# Recognizing a mixed helical surface on a DUF86 protein

A surface that sets charged side chains beside small nonpolar ones poses a double chemical problem. A binder must compensate the charges for the water it displaces, and it must fit closely against a nonpolar patch with little relief. The largely helical site considered here, on a bacterial DUF86 domain-containing protein, presents both tasks to an antibody Fv. All structures are computed, and every verdict on binding comes from a prediction about the interface, not from a measurement.

Target: MTAFDRMLLAEKVAAVERHLSRVESRLPGEPAQFTPGTDSSDAVILHLWQAVQIVIDLALAACIHFKLGTPASYAEAFRLLADDGKLEKELAERLVLAAGFRNAVAHAYERLDMERVYRAARNGPADLRAFLGALAGKVRS

Starting design: VH: QVQLQESGPGLVKPSQTLSLTCSFSGFSLTTSFVGIGWIRQPSGKGLEWLAHIRGKNDKFYNPSLKSRLTISKDTSKNQVSLKITSVTAADTAVYFCAHSPSGYLKYEYWGQGTLVTVSS VL: DIQMTQSTSSLSASVGDRVTITCRASQSIRNALNWYQQKPGKAVKLLIYYGIVLQSGVPSRFSGSGSGTDYTLTISSLQQEDFATYFCQQAYTSSSTFGQGTKLEIK

Numbering is sequential along each chain and follows no antibody scheme. Binder residues carry the label VH or VL, and all others belong to the target. Each variant is made from, and compared with, the working design, the highest ranked so far.

## VH F33G

VH Phe33, in CDR-H1, rests against the target's Glu24 and Arg122. Replacing it with glycine gives a better predicted binder, which becomes the working design.

The glycine only grazes Glu24, but nearby VH Thr31 gains a hydrogen bond to that residue's backbone. Removing the ring probably lets the loop settle against the target's main chain.

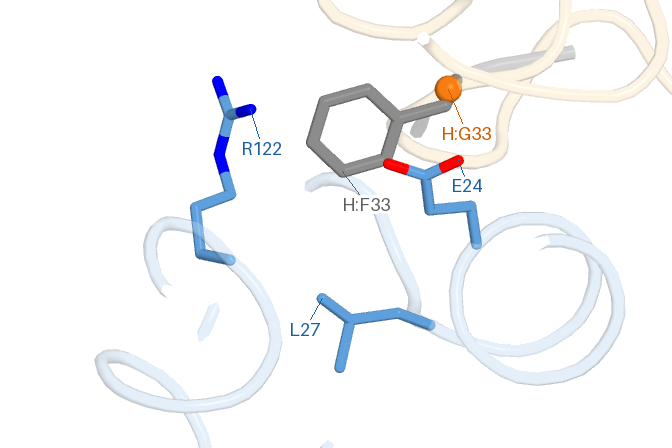
VH F33G beside target Glu24, Leu27 and Arg122, with the old side chain in gray, the new residue in orange and the target's residues in blue. Each close-up shows one of several predicted models, with close polar atoms joined by dashes; the text follows the consensus of the predictions, so the two can differ.

## VH G103Y

In CDR-H3, VH Gly103 hydrogen-bonds through its backbone to Glu24. With tyrosine here, the variant ranks far lower.

No reliable bound arrangement emerges, so the new contacts are unknown. A large aromatic ring may simply not fit where the loop approaches the helix.

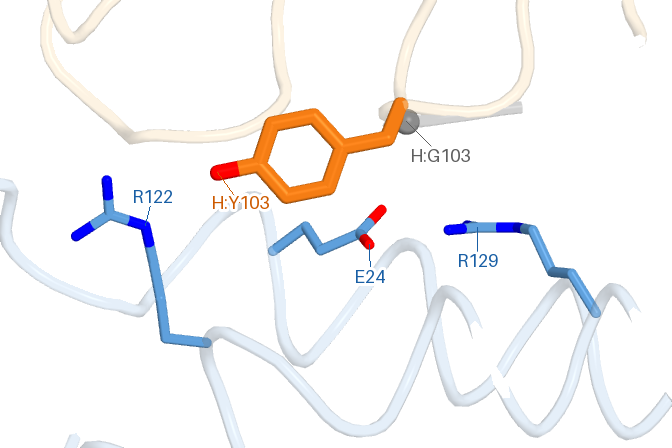
VH G103Y with target Glu24, Arg122 and Arg129.

## VL Y49R/Y50A

The framework residue VL Tyr49 lies against Glu17. Its CDR-L2 neighbor, VL Tyr50, touches Val13, Glu17 and Arg129 and hydrogen-bonds to Glu17. Changing them to arginine and alanine, respectively, brings a large predicted loss.

The Fv cannot be placed with confidence. Although arginine could in principle pair with Glu17, it seems not to make up for the missing aromatic surface. This variant cannot apportion the loss between the mutations.

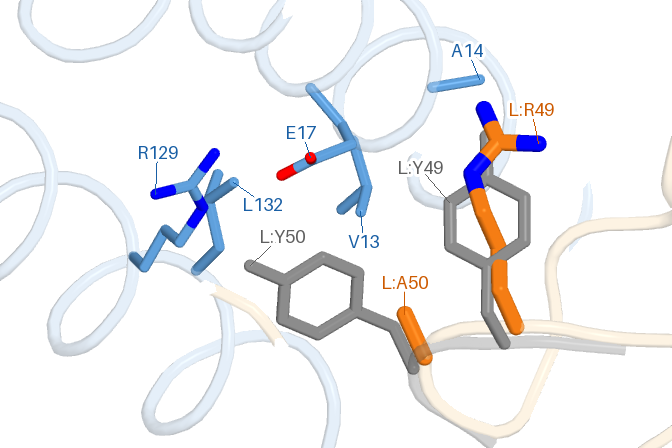
VL Y49R/Y50A laid onto the earlier design's pose, with target Val13, Ala14, Glu17, Arg129 and Leu132.

## VL Y50T

Here VL Tyr50 alone changes, putting threonine in place of the ring that meets Val13, Glu17 and Arg129. The result is a much poorer predicted binder.

Its position on the target is uncertain. Threonine keeps a hydroxyl, but is probably too short to deliver it to Glu17 while covering the neighboring side chains.

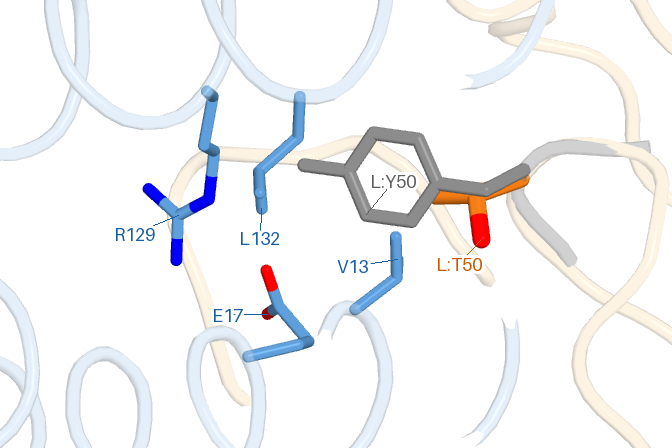
VL Y50T superimposed on the earlier design's pose, with target Val13, Glu17, Arg129 and Leu132.

## VH T31E

VH Thr31 hydrogen-bonds to the backbone of Glu24 and nestles against Ser25 and Leu27. Glutamate at this CDR-H1 position is predicted to impair binding severely.

There is no dependable model of the new contacts. A longer, charged side chain plausibly suits this close approach badly, especially near the acidic Glu24.

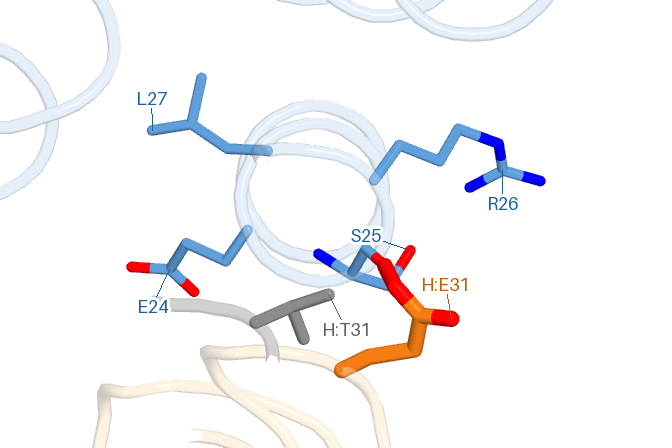
VH T31E with target Glu24, Ser25, Arg26 and Leu27.

## VH Y104F

VH Tyr104, in CDR-H3, leans on Arg129, and mutation to phenylalanine removes its hydroxyl. The variant ranks far worse.

The prediction settles on no clear complex. The earlier contacts do not explain so large an effect, since they include no hydrogen bond from this hydroxyl to the target.

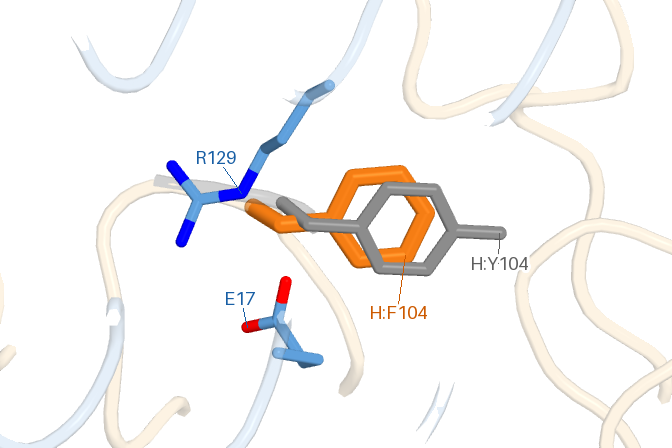
VH Y104F with target Glu17 and Arg129.

## VH K106H

Further along CDR-H3, VH Lys106 touches Glu17. Substituting histidine produces a predicted loss.

The bound geometry is again uncertain. Histidine is shorter than lysine and mostly neutral, so it may complement the acidic surroundings less well.

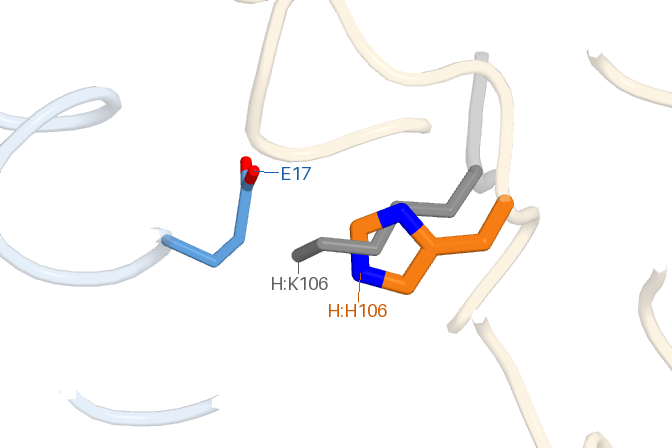
VH K106H with target Glu17.

## VL Y50S/I52L

This variant puts serine in place of VL Tyr50, the partner of Val13, Glu17 and Arg129, and leucine in place of VL Ile52, which contacts Arg6, Ala10 and Ala136. It ranks far below the working design.

No trustworthy pose is available, and the effects cannot be separated. Loss of the tyrosine could be enough, given the result with threonine, but leucine may contribute.

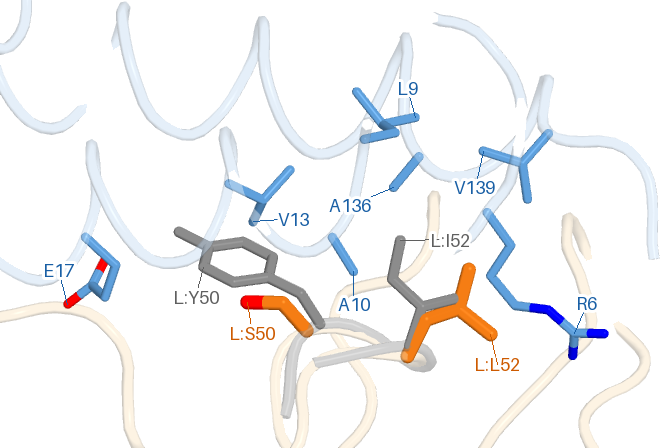
VL Y50S/I52L laid onto the earlier design's pose, with target Arg6, Leu9, Ala10, Val13, Glu17, Ala136 and Val139.

## VL R30N

VL Arg30, in CDR-L1, forms a salt bridge with Glu88. Exchanging it for asparagine yields a large predicted gain, and the mutation joins VH F33G in the working design.

The asparagine hydrogen-bonds to the backbone of Ala130 and Ala134 and sits against Gly133, while VL Tyr50 gains contact with Leu132. Small residues leave this helix's main chain accessible, and a short amide appears to be worth more here than a flexible ion pair competing with water.

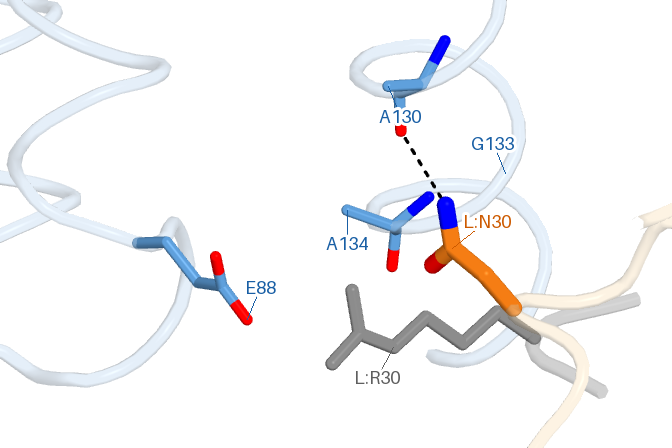
VL R30N with target Glu88, Ala130, Gly133 and Ala134.

## VL V53I

VL Val53, in CDR-L2, covers the nonpolar patch of Ala10, Val13 and Ala14. Isoleucine, larger by a methylene group, makes a poorer predicted binder.

It retains Ala10 and Val13 but loses Ala14. Across the interface, the backbone bonds from VH Ser32 to Leu27 and from VH Gly33 to Glu24 disappear, as does the contact of VH Val34 with Ser25. The extra bulk may tilt the whole Fv.

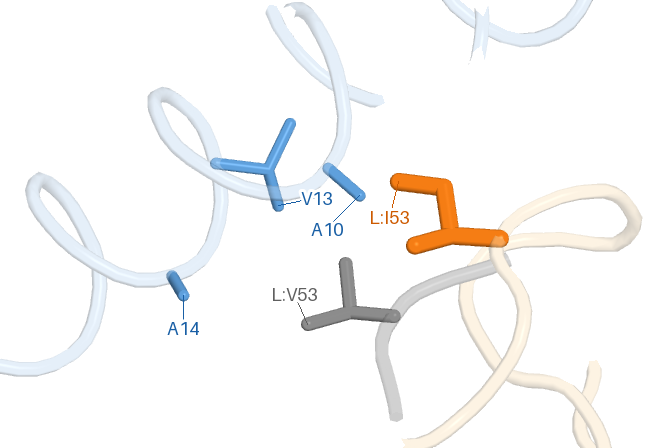
VL V53I with target Ala10, Val13 and Ala14.

## VH K56G/G103S

VH Lys56, in CDR-H2, lies against the similarly charged Arg122, while VH Gly103 offers Glu24 a backbone hydrogen bond. Mutating them to glycine and serine, respectively, is predicted to improve binding, and both changes are carried forward.

VH Gly56 merely brushes Gly29 and Arg122. VH Ser103 keeps the backbone bond and adds hydrogen bonds to Glu24 and Arg129. Elsewhere, VH Thr30 gains a backbone bond to Gly29 and VH Ser32 meets Arg122, while hydrogen bonds from VH Thr31 to Ser25 and VH Pro101 to Ser21 are lost.

Relief of charge repulsion may help, as may a polar side chain small enough to fit where tyrosine apparently cannot. Neither mutation is tested alone, so neither can take the credit.

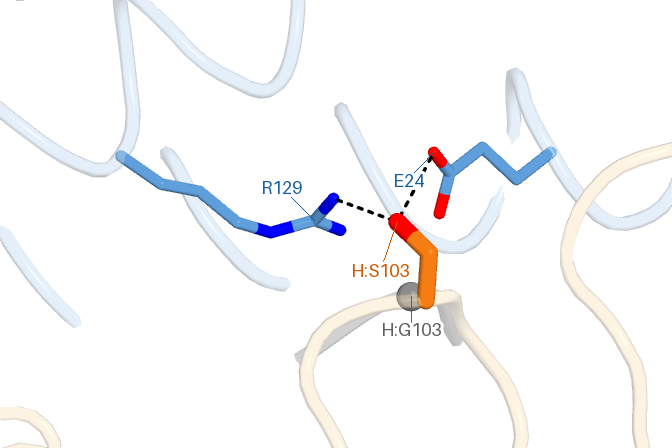
VH G103S with target Glu24 and Arg129.

## VL I52R

VL Ile52 now rests on Ala10 and Ala136. With arginine in its place, the variant ranks much lower.

The alanine contacts vanish, the new charge sits near Arg140, and VL Val53 loses Ala10. Repulsion and lost nonpolar contact probably outweigh the additions, in which VH Lys106 touches Glu17 and VL Asn31 bonds to the backbone of Gly133.

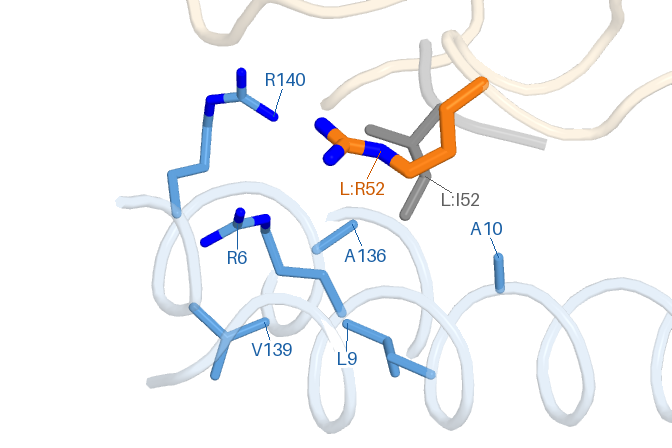
VL I52R with target Arg6, Leu9, Ala10, Ala136, Val139 and Arg140.

## VL N30L

VL Asn30 bonds to the backbone of Ala130 and Ala134 and touches Gly133. Leucine, similar in size but nonpolar, gives a predicted loss.

It still meets Gly133, and VH Lys106 gains contact with Glu17, but the amide's hydrogen bonds are gone. This suggests that asparagine contributes through its polarity as well as its size.

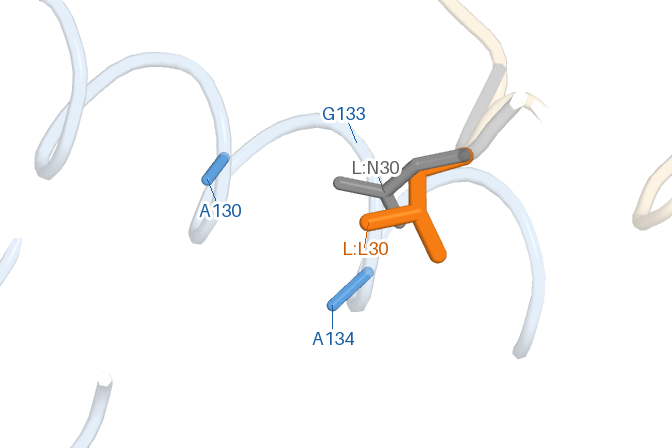
VL N30L with target Ala130, Gly133 and Ala134.

## VH N57M

VH Asn57, in CDR-H2, has no consistent partner on the target. A change to methionine leaves the ranking essentially level, and the working design keeps asparagine.

The methionine only skims Glu30, so the position probably lies too far out to matter much.

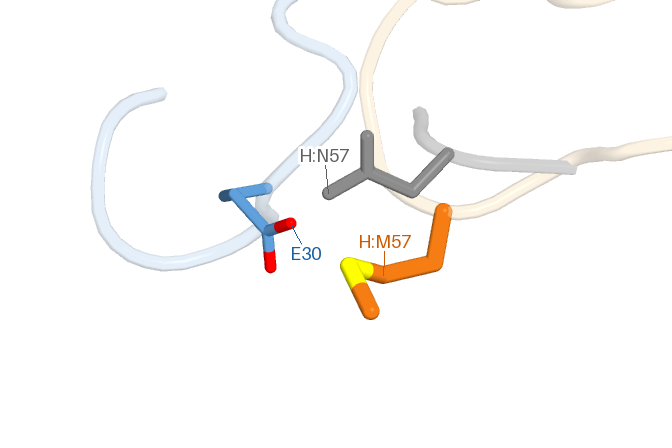
VH N57M with target Glu30.

## VH G33E/VL I52L

Glutamate replaces VH Gly33, whose backbone bonds to that of Glu24, and leucine replaces VL Ile52 against Ala10 and Ala136. Together they rank worse than the working design.

The leucine keeps both alanine contacts. The glutamate forms a salt bridge with Arg122 but also presses against the like-charged Glu24. VH Thr31 shifts its hydrogen bond from the backbone of Glu24 to that of Ser25, and VH Ser32 loses its backbone bond to Glu24 and its packing against Leu27. VH Lys106 gains contact with Glu17. Disturbance of CDR-H1 is a plausible cause, consistent with glycine outranking phenylalanine here, though neither mutation is isolated.

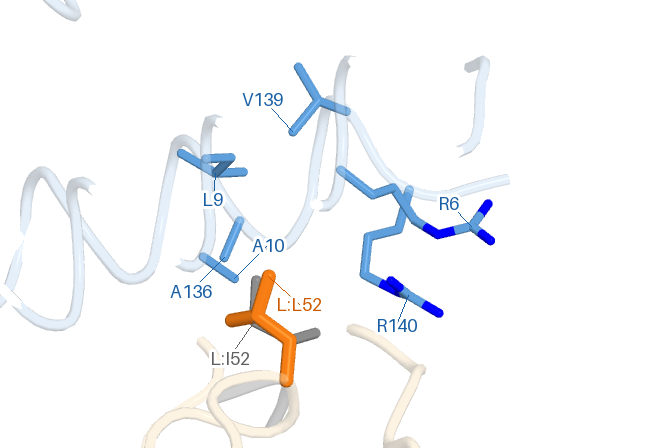
VL I52L with target Arg6, Leu9, Ala10, Ala136, Val139 and Arg140.

## The resulting design

The best design overall carries VH F33G/K56G/G103S and VL R30N. It is a far better predicted binder than the starting design, and its interface is modelled with confidence.

Final design: VH: QVQLQESGPGLVKPSQTLSLTCSFSGFSLTTSGVGIGWIRQPSGKGLEWLAHIRGGNDKFYNPSLKSRLTISKDTSKNQVSLKITSVTAADTAVYFCAHSPSSYLKYEYWGQGTLVTVSS VL: DIQMTQSTSSLSASVGDRVTITCRASQSINNALNWYQQKPGKAVKLLIYYGIVLQSGVPSRFSGSGSGTDYTLTISSLQQEDFATYFCQQAYTSSSTFGQGTKLEIK

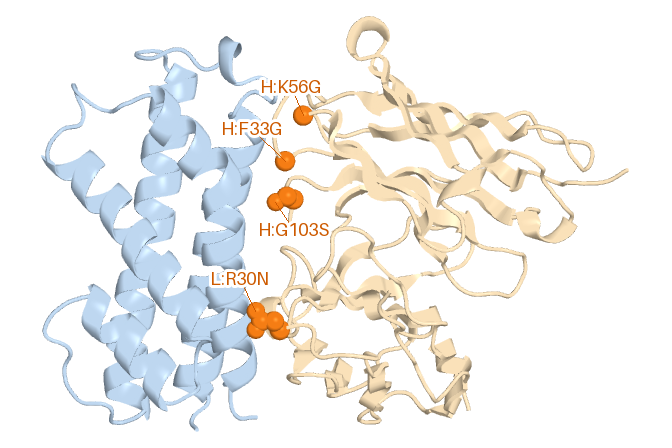
The whole final complex, with the target in pale blue, the binder in pale orange and the side chains that differ from the start as orange spheres.

## What the target asks of a binder

The predictions favor small residues wherever the target's backbone is within reach. VH Thr31, VH Ser32 and VH Gly33 bring CDR-H1 against the main chain from Glu24 to Leu27, and a short amide at VL position 30 engages Ala130 and Ala134.

Around the charged Glu17, Glu24 and Arg129, they favor neutral hydroxyl-bearing side chains: VH Ser102, VH Ser103 and VL Tyr50 for hydrogen bonds, with VH Tyr104 alongside. Lysine is preferred to histidine at VH position 106. Arg122 pairs with VH Asp58 in the final model, where the neighboring lysine is absent. The nonpolar patch is best served by closely fitted aliphatic groups, VL Ile52 and VL Val53.

The predictions argue against bulk at VH positions 33 and 103 or VL position 53, against trimming VL Tyr50 or VH Tyr104, and against placing like charges near Glu24 or Arg140. A salt bridge alone is no reason to keep a residue that may stand in the way of close hydrogen bonding to the target's backbone.